Designing a minibinder against Collinsella acylphosphatase

Target, acylphosphatase from Collinsella: MGIFERMMEHARQFERESGIPEEDVERSGRISPCEAELISKLSSTEGAVRLALLFSGSVQGVGFRWTNQELARDRNLTGWVRNLPDGTVDMETQGAAKSVAAHLERLHAYYRRFGSRIWLESFDELPRVEGESDFEVRF

Starting binder: RELKYDAVHESAVLLRAKGYGGVAQRLMNSFDEQPPSKAAREVARRLLSKLKHGDVSEAEARRIVQEFIDAN

Here is the predicted structure of the unmutated complex.
Amino acid sequence: MGIFERMMEHARQFERESGIPEEDVERSGRISPCEAELISKLSSTEGAVRLALLFSGSVQGVGFRWTNQELARDRNLTGWVRNLPDGTVDMETQGAAKSVAAHLERLHAYYRRFGSRIWLESFDELPRVEGESDFEVRF
Amino acid sequence: RELKYDAVHESAVLLRAKGYGGVAQRLMNSFDEQPPSKAAREVARRLLSKLKHGDVSEAEARRIVQEFIDAN
Repeated sequence: MGIFERMMEHARQFERESGIPEEDVERSGRISPCEAELISKLSSTEGAVRLALLFSGSVQGVGFRWTNQELARDRNLTGWVRNLPDGTVDMETQGAAKSVAAHLERLHAYYRRFGSRIWLESFDELPRVEGESDFEVRF
Repeated sequence: RELKYDAVHESAVLLRAKGYGGVAQRLMNSFDEQPPSKAAREVARRLLSKLKHGDVSEAEARRIVQEFIDAN
């Protein structure tokens, strides 16, 4: 069981048992139920996946696209990220399932340091693509 | 471990803590428009150092953020 799985399990347990006031539960660093579901699926997935992801929260105006690009490249993930007109960010990410899970953990840990809440709204699995060699920012 | 954008993020946090939210917003808007150049990242590191180690007026902070914008 990976460290990210233990974190997700703890988060789900905490939410079920919580008598802690919402303002004491840190808004930054919380993951959505959608993301908890995704992490659970990734933990039981061997090999590579491609995912479409939609994020809301403090994801525009905070360098989210550049940070995603740098972190994704560090883990040999390919795909792209872009800002949407409604203030959300969508992205496609391809690589080892464990690397995608680690990417999400790292992204939350990074923005938690700065008080920004990142919220995964939805995910879909996509067919993998061939010949994709980088993680790009789209405009 | 450390990302090349850490100084930008940390500066924005400290600017807000000092009550310079408008300056912090200008910094982050510029950052979000395009990835900062090496020169702009060096300006951000200098800004962070000043915020950590001295009293930075809002006017001085605004001047340095303008330098970041111009370098970017």

All structures and binding changes below are computed predictions, not measurements.

1. Problem: Binder R1 only grazes target R106, while F31, in the binder's second helix, rests against target V62, G63 and W66. What does R1F+F31L do to the starting design? Solution: It is expected to reduce affinity sharply. F1 leans on R106, but L31 keeps only a backbone hydrogen bond to W66, and binder D32 loses its hold on target G61 and G63 in part. That loosening may be the cause, though neither swap can be blamed alone.

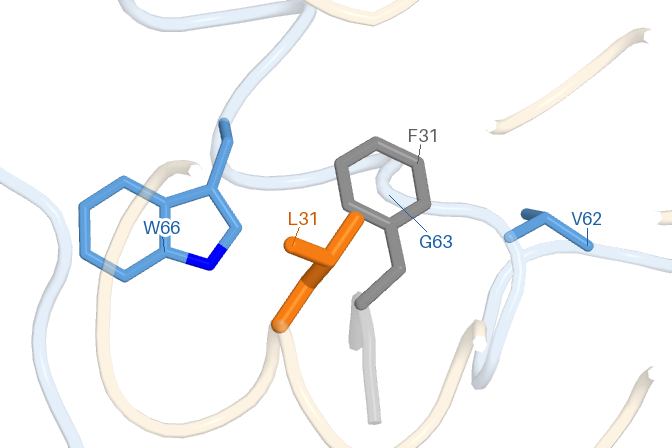
F31L beside target V62, G63 and W66, with the old side chain gray, the new one orange and target residues blue. In every panel, a dashed line is a polar contact in that particular model; the text counts only contacts that most of the models share.

2. Problem: L3, in the binder's opening loop, touches target E70, L71 and Y110, and D6, in its first helix, hydrogen-bonds to Y110. How does L3F+D6I compare with the start? Solution: The pair is predicted to be harmless, with no real gain. F3 also reaches target T67, and I6 trades the hydrogen bond for packing against target H10 and Y110. Binder H9 now hydrogen-bonds to Y110, perhaps compensating.

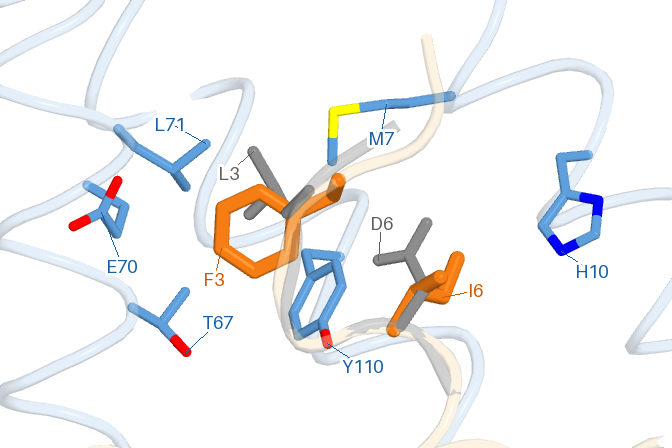
L3F+D6I with target T67, E70, L71, H10 and Y110, the old binder overlaid on the new pose.

3. Problem: What follows from R1A+D6E, which trims the binder residue brushing target R106 and lengthens the acid bonded to target Y110? Solution: Predicted affinity hardly moves. A1 makes a backbone hydrogen bond to R106, while E6 lies against Y110 and forms a salt bridge with target R113. The new contacts may merely offset the lost hydrogen bond.

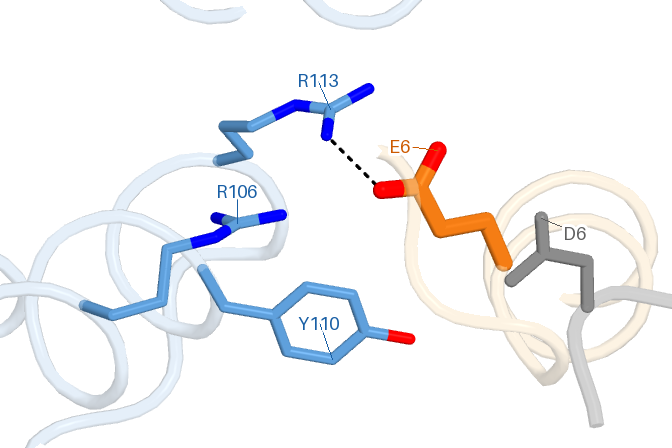
D6E near target R106, Y110 and R113.

4. Problem: D6P puts proline in place of the same partner of target Y110. How does this mutant fare? Solution: It underperforms badly in silico, and no reliable binding pose emerges. Isoleucine and glutamate are tolerated here in paired swaps, so the likely trouble is proline's rigid backbone, which may misdirect the chain where the loop meets the helix.

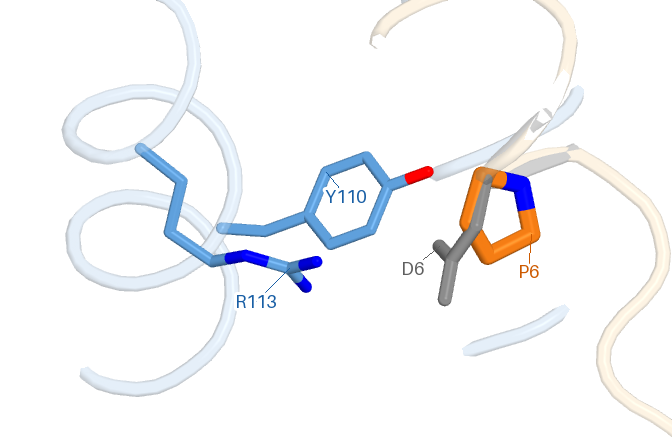
D6P modelled onto the earlier design's pose, near target Y110 and R113.

5. Problem: Binder F31 contacts target V62, G63 and W66, whereas V56, in a binder loop, has no lasting contact. What is the effect of F31A+V56P? Solution: It is computed to be neutral. A31 only skims W66, P56 stays off the target, and binder R1 gains a salt bridge with target E70. The aromatic ring seems dispensable, so its removal alone is unlikely to explain mutant 1.

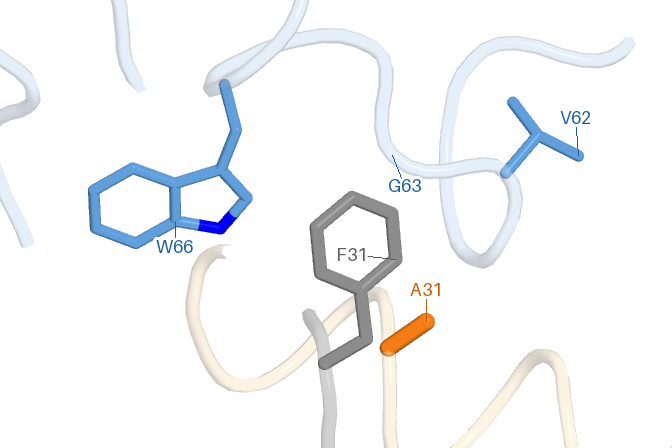
F31A beside target V62, G63 and W66.

6. Problem: Y5, in the binder's opening loop, lies against target W66 and T67. What does Y5L do? Solution: This swap is expected to enhance affinity, and the mutant becomes the running best. The pose shifts, bringing L5 against target Y110, R113 and F114. Binder L3 leaves target E70 and L71 for A109 and R113, and D6 adds a backbone hydrogen bond to Y110. The smaller, nonpolar leucine probably lets the loop settle by this partly aromatic patch.

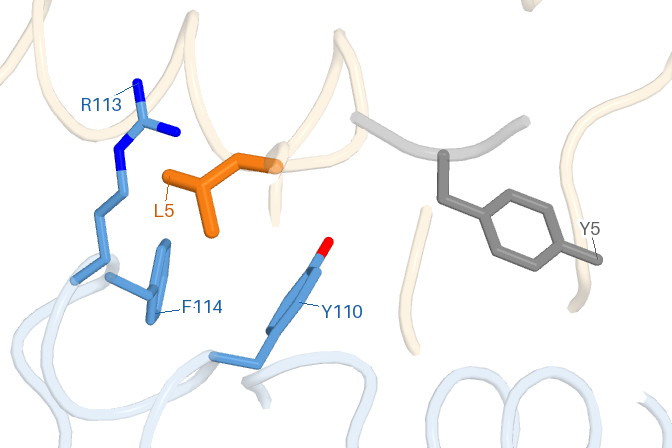
Y5L with target Y110, R113 and F114, the old binder overlaid on the new pose.

7. Problem: D32, in the binder's second helix, hydrogen-bonds to the backbone of target G61 and G63, makes backbone hydrogen bonds with R65 and W66, and forms a salt bridge with R65. How does D32L compare with the running best? Solution: It is predicted to be very harmful, leaving no dependable pose. Leucine has neither a charge nor side-chain hydrogen-bond acceptors, so it presumably cannot satisfy this polar site.

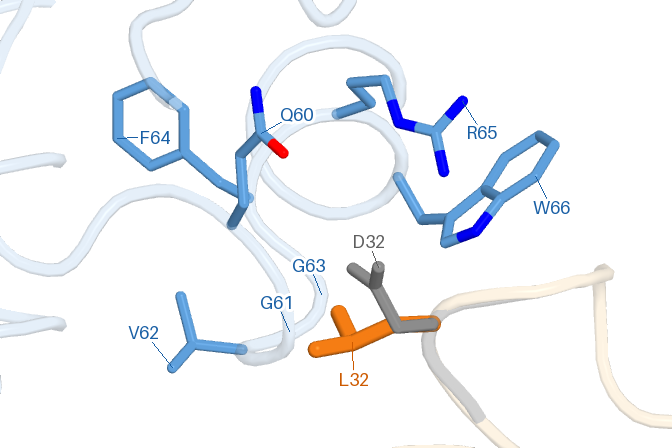
D32L modelled onto the earlier design's pose, by the target stretch from Q60 to W66.

8. Problem: Binder E2 has no persistent target contact, and P35, in the loop after the second helix, sits against target W66. What comes of E2W+P35F? Solution: The combination is computed to be strongly unfavorable. W2 finds no steady partner and F35 still meets W66, but the pose moves. Binder L3 returns to target E70 and L71, and L5 loses target Y110. This partly undoes the arrangement of mutant 6, which may explain the drop, but either swap could be responsible.

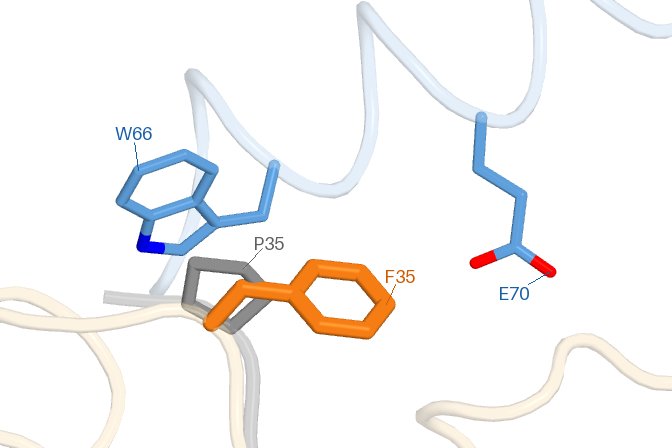
P35F with target W66 and E70, the old binder overlaid on the new pose.

9. Problem: D32N keeps the shape of the binder residue that engages target G61, G63, R65 and W66 but removes its charge. What is the result? Solution: A large loss of affinity is expected, and the complex cannot be modelled with confidence. Since a polar side chain of similar size does not substitute, the negative charge probably matters.

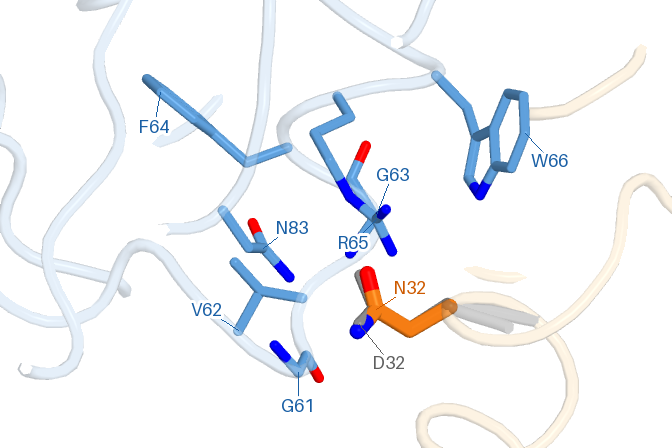
D32N modelled onto the earlier design's pose, near target G61, G63, R65, W66 and N83.

10. Problem: R1Y+D32N combines that amide with tyrosine in place of the binder arginine grazing target R106. How does it compare with the running best? Solution: It falls far behind in silico. Y1 makes no stable contact. N32 retains the hydrogen bonds to target G61, G63, R65 and W66 but lacks the salt bridge to R65, again pointing to charge. D32N alone already produces a drop this large.

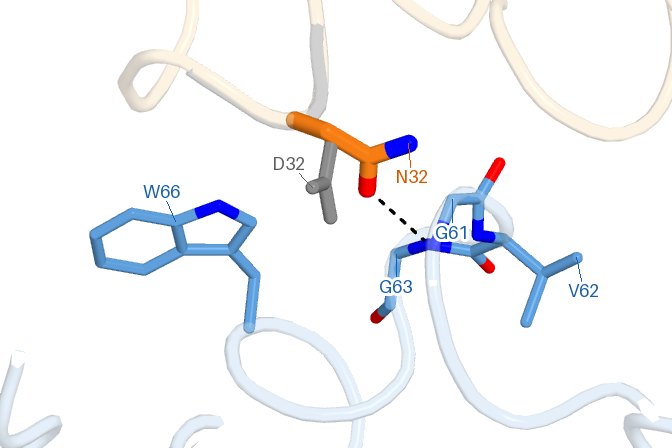
D32N with target G61, V62, G63 and W66, the old binder overlaid on the new pose.

11. Problem: Binder K4 lightly brushes target Y110 and R113, and Q25, in the second helix, has no regular partner. What does K4I+Q25R do? Solution: The mutant outperforms the running best in silico and replaces it. I4 has no steady contact, while R25 reaches target S18 and G19. In a shifted pose, binder L3 leaves target A109, Y110 and R113, and binder E2 meets target L71 and forms a salt bridge with R75, despite nearing the like-charged D74. These new contacts may help, but the credit cannot be divided between the swaps.

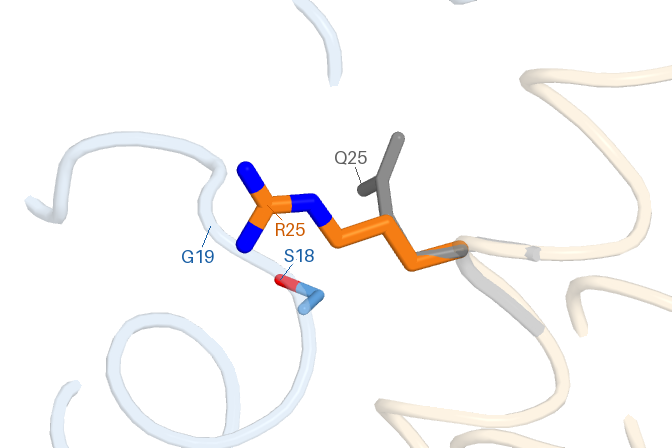
Q25R with target S18 and G19, the old binder overlaid on the new pose.

12. Problem: Binder R1 now rests on target D74, and E10, in the first helix, forms a salt bridge with target R113. How does R1K+E10V fare? Solution: It is predicted to be severely harmful. K1 loses steady contact, V10 touches target F114 instead of R113, and the pose changes, pulling binder E2 from target L71 and R75. The lost salt bridges are a plausible cause, although E10V is not tested alone.

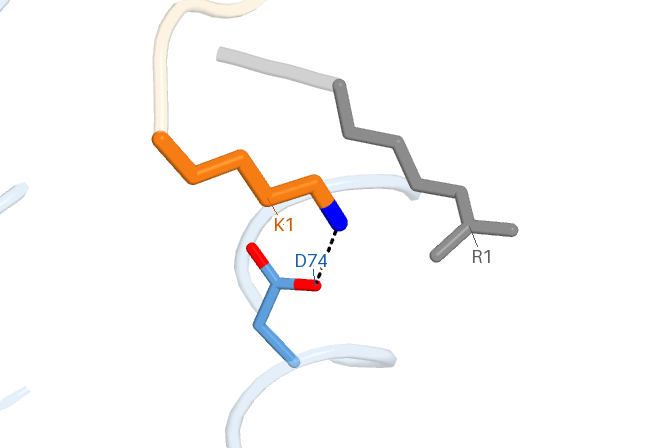
R1K near target D74, the old binder overlaid on the new pose.

13. Problem: Binder K18, in the first helix, makes no lasting target contact, while F31 lies against target G63 and W66. What is the effect of K18R+F31A? Solution: It is computed to be favorable, giving a new running best. R18 stays off the target and A31 just skims W66. As the pose shifts, binder E2 gives up target L71 and R75, while binder R1 and L3 reach target E70, R1 through a salt bridge. That bridge also appears with F31A in mutant 5, so a smaller residue may let the binder reseat. That mutant shows no gain, however, so alanine cannot take sole credit.

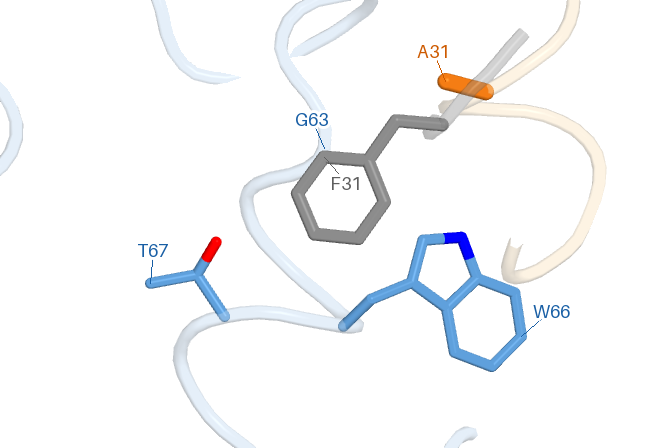
F31A beside target G63, W66 and T67.

14. Problem: Binder R1 now forms salt bridges with target E70 and D74, and R16, in the first helix, grazes target S18 and F114. What does R1M+R16F do? Solution: The pair is expected to reduce affinity. M1 still touches E70 and D74 but has no charge to pair with them, and F16 only brushes target H10. Binder D6 also loses its backbone bond to target Y110, and H9 slips off target V62. The missing charge at position 1 is a likely contributor, though R16F may share the blame.

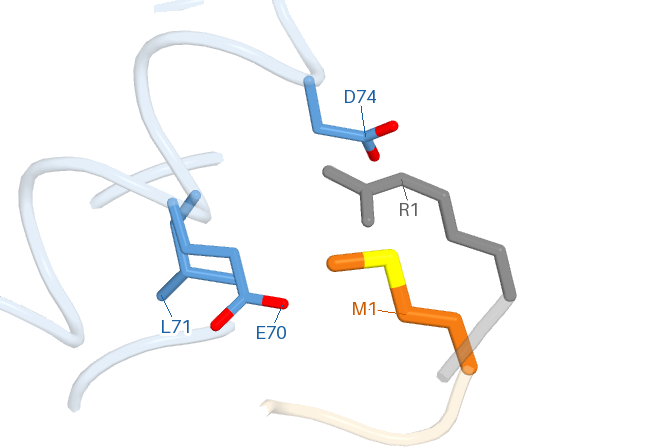
R1M near target E70, L71 and D74.

15. Problem: Binder E33, next to D32, makes glancing contact with target R65, W66 and F139. What happens with E33A? Solution: The swap is predicted to be harmless but no help, so it is not kept. A33 still grazes W66 and F139. Unlike its neighbor, this acid appears to contribute little.

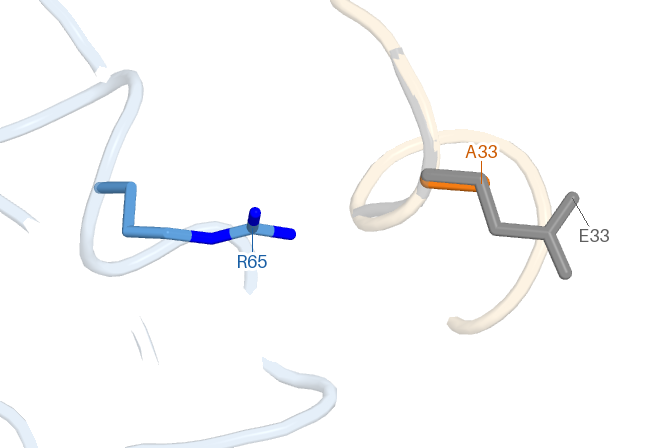
E33A near target R65.

16. Problem: In the loop after the binder's second helix, Q34 brushes target W66 and P35 sits against it. How does Q34W+P35I compare with the running best? Solution: The two are level in silico, and the running best stays. W34 only skims W66, and I35 takes over proline's contact. The extra bulk apparently finds little more surface to cover.

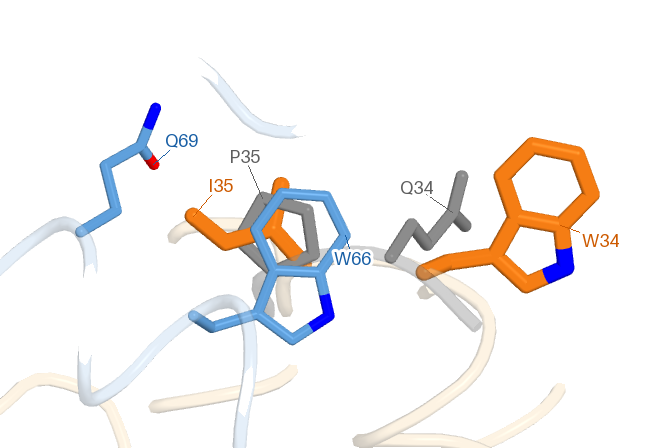
Q34W+P35I near target W66 and Q69.

The overall best is mutant 13, which carries K4I+Y5L+K18R+Q25R+F31A. It far outperforms the start in silico, with a confidently modelled interface.

Final binder: RELILDAVHESAVLLRARGYGGVARRLMNSADEQPPSKAAREVARRLLSKLKHGDVSEAEARRIVQEFIDAN

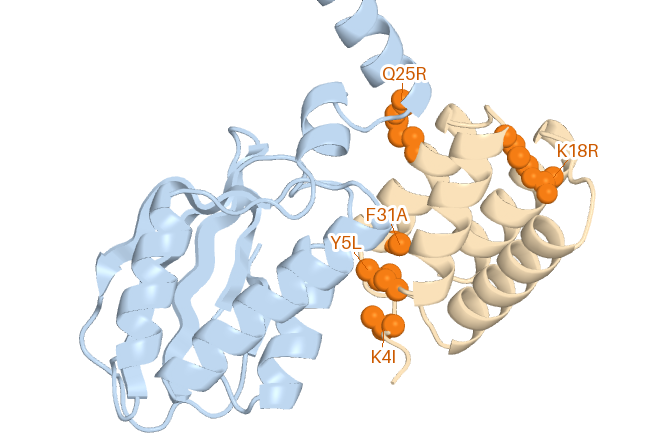
The final complex, with the target pale blue, the binder pale orange and side chains that differ from the start as orange spheres.

The predictions favor, above all, aspartate at binder position 32, where it meets the backbone of target G61 and G63 and the charge of R65. They also appear to favor arginine at position 1, facing target E70 and D74, and glutamate at 10, facing target R113, although both inferences come from paired swaps.

Around these charges, the modelled interface relies on mostly nonpolar packing. Binder L3 and I4 meet target E70, with L3 also covering L71 and Y110. Leucine is preferred to tyrosine at 5 and ends up against target G63. Binder H9 nestles among target V62, Y110, Y111 and F114, while binder V13, M28 and P35 touch target F114, V62 and W66, respectively. Alanine suffices at 31 and 33.

The predictions argue against a neutral residue at 32 and proline at 6. More tentatively, they disfavor giving up the salt bridges at 1 and 10, and they show no benefit from the mutants that add aromatic bulk at 2, 16, 34 or 35.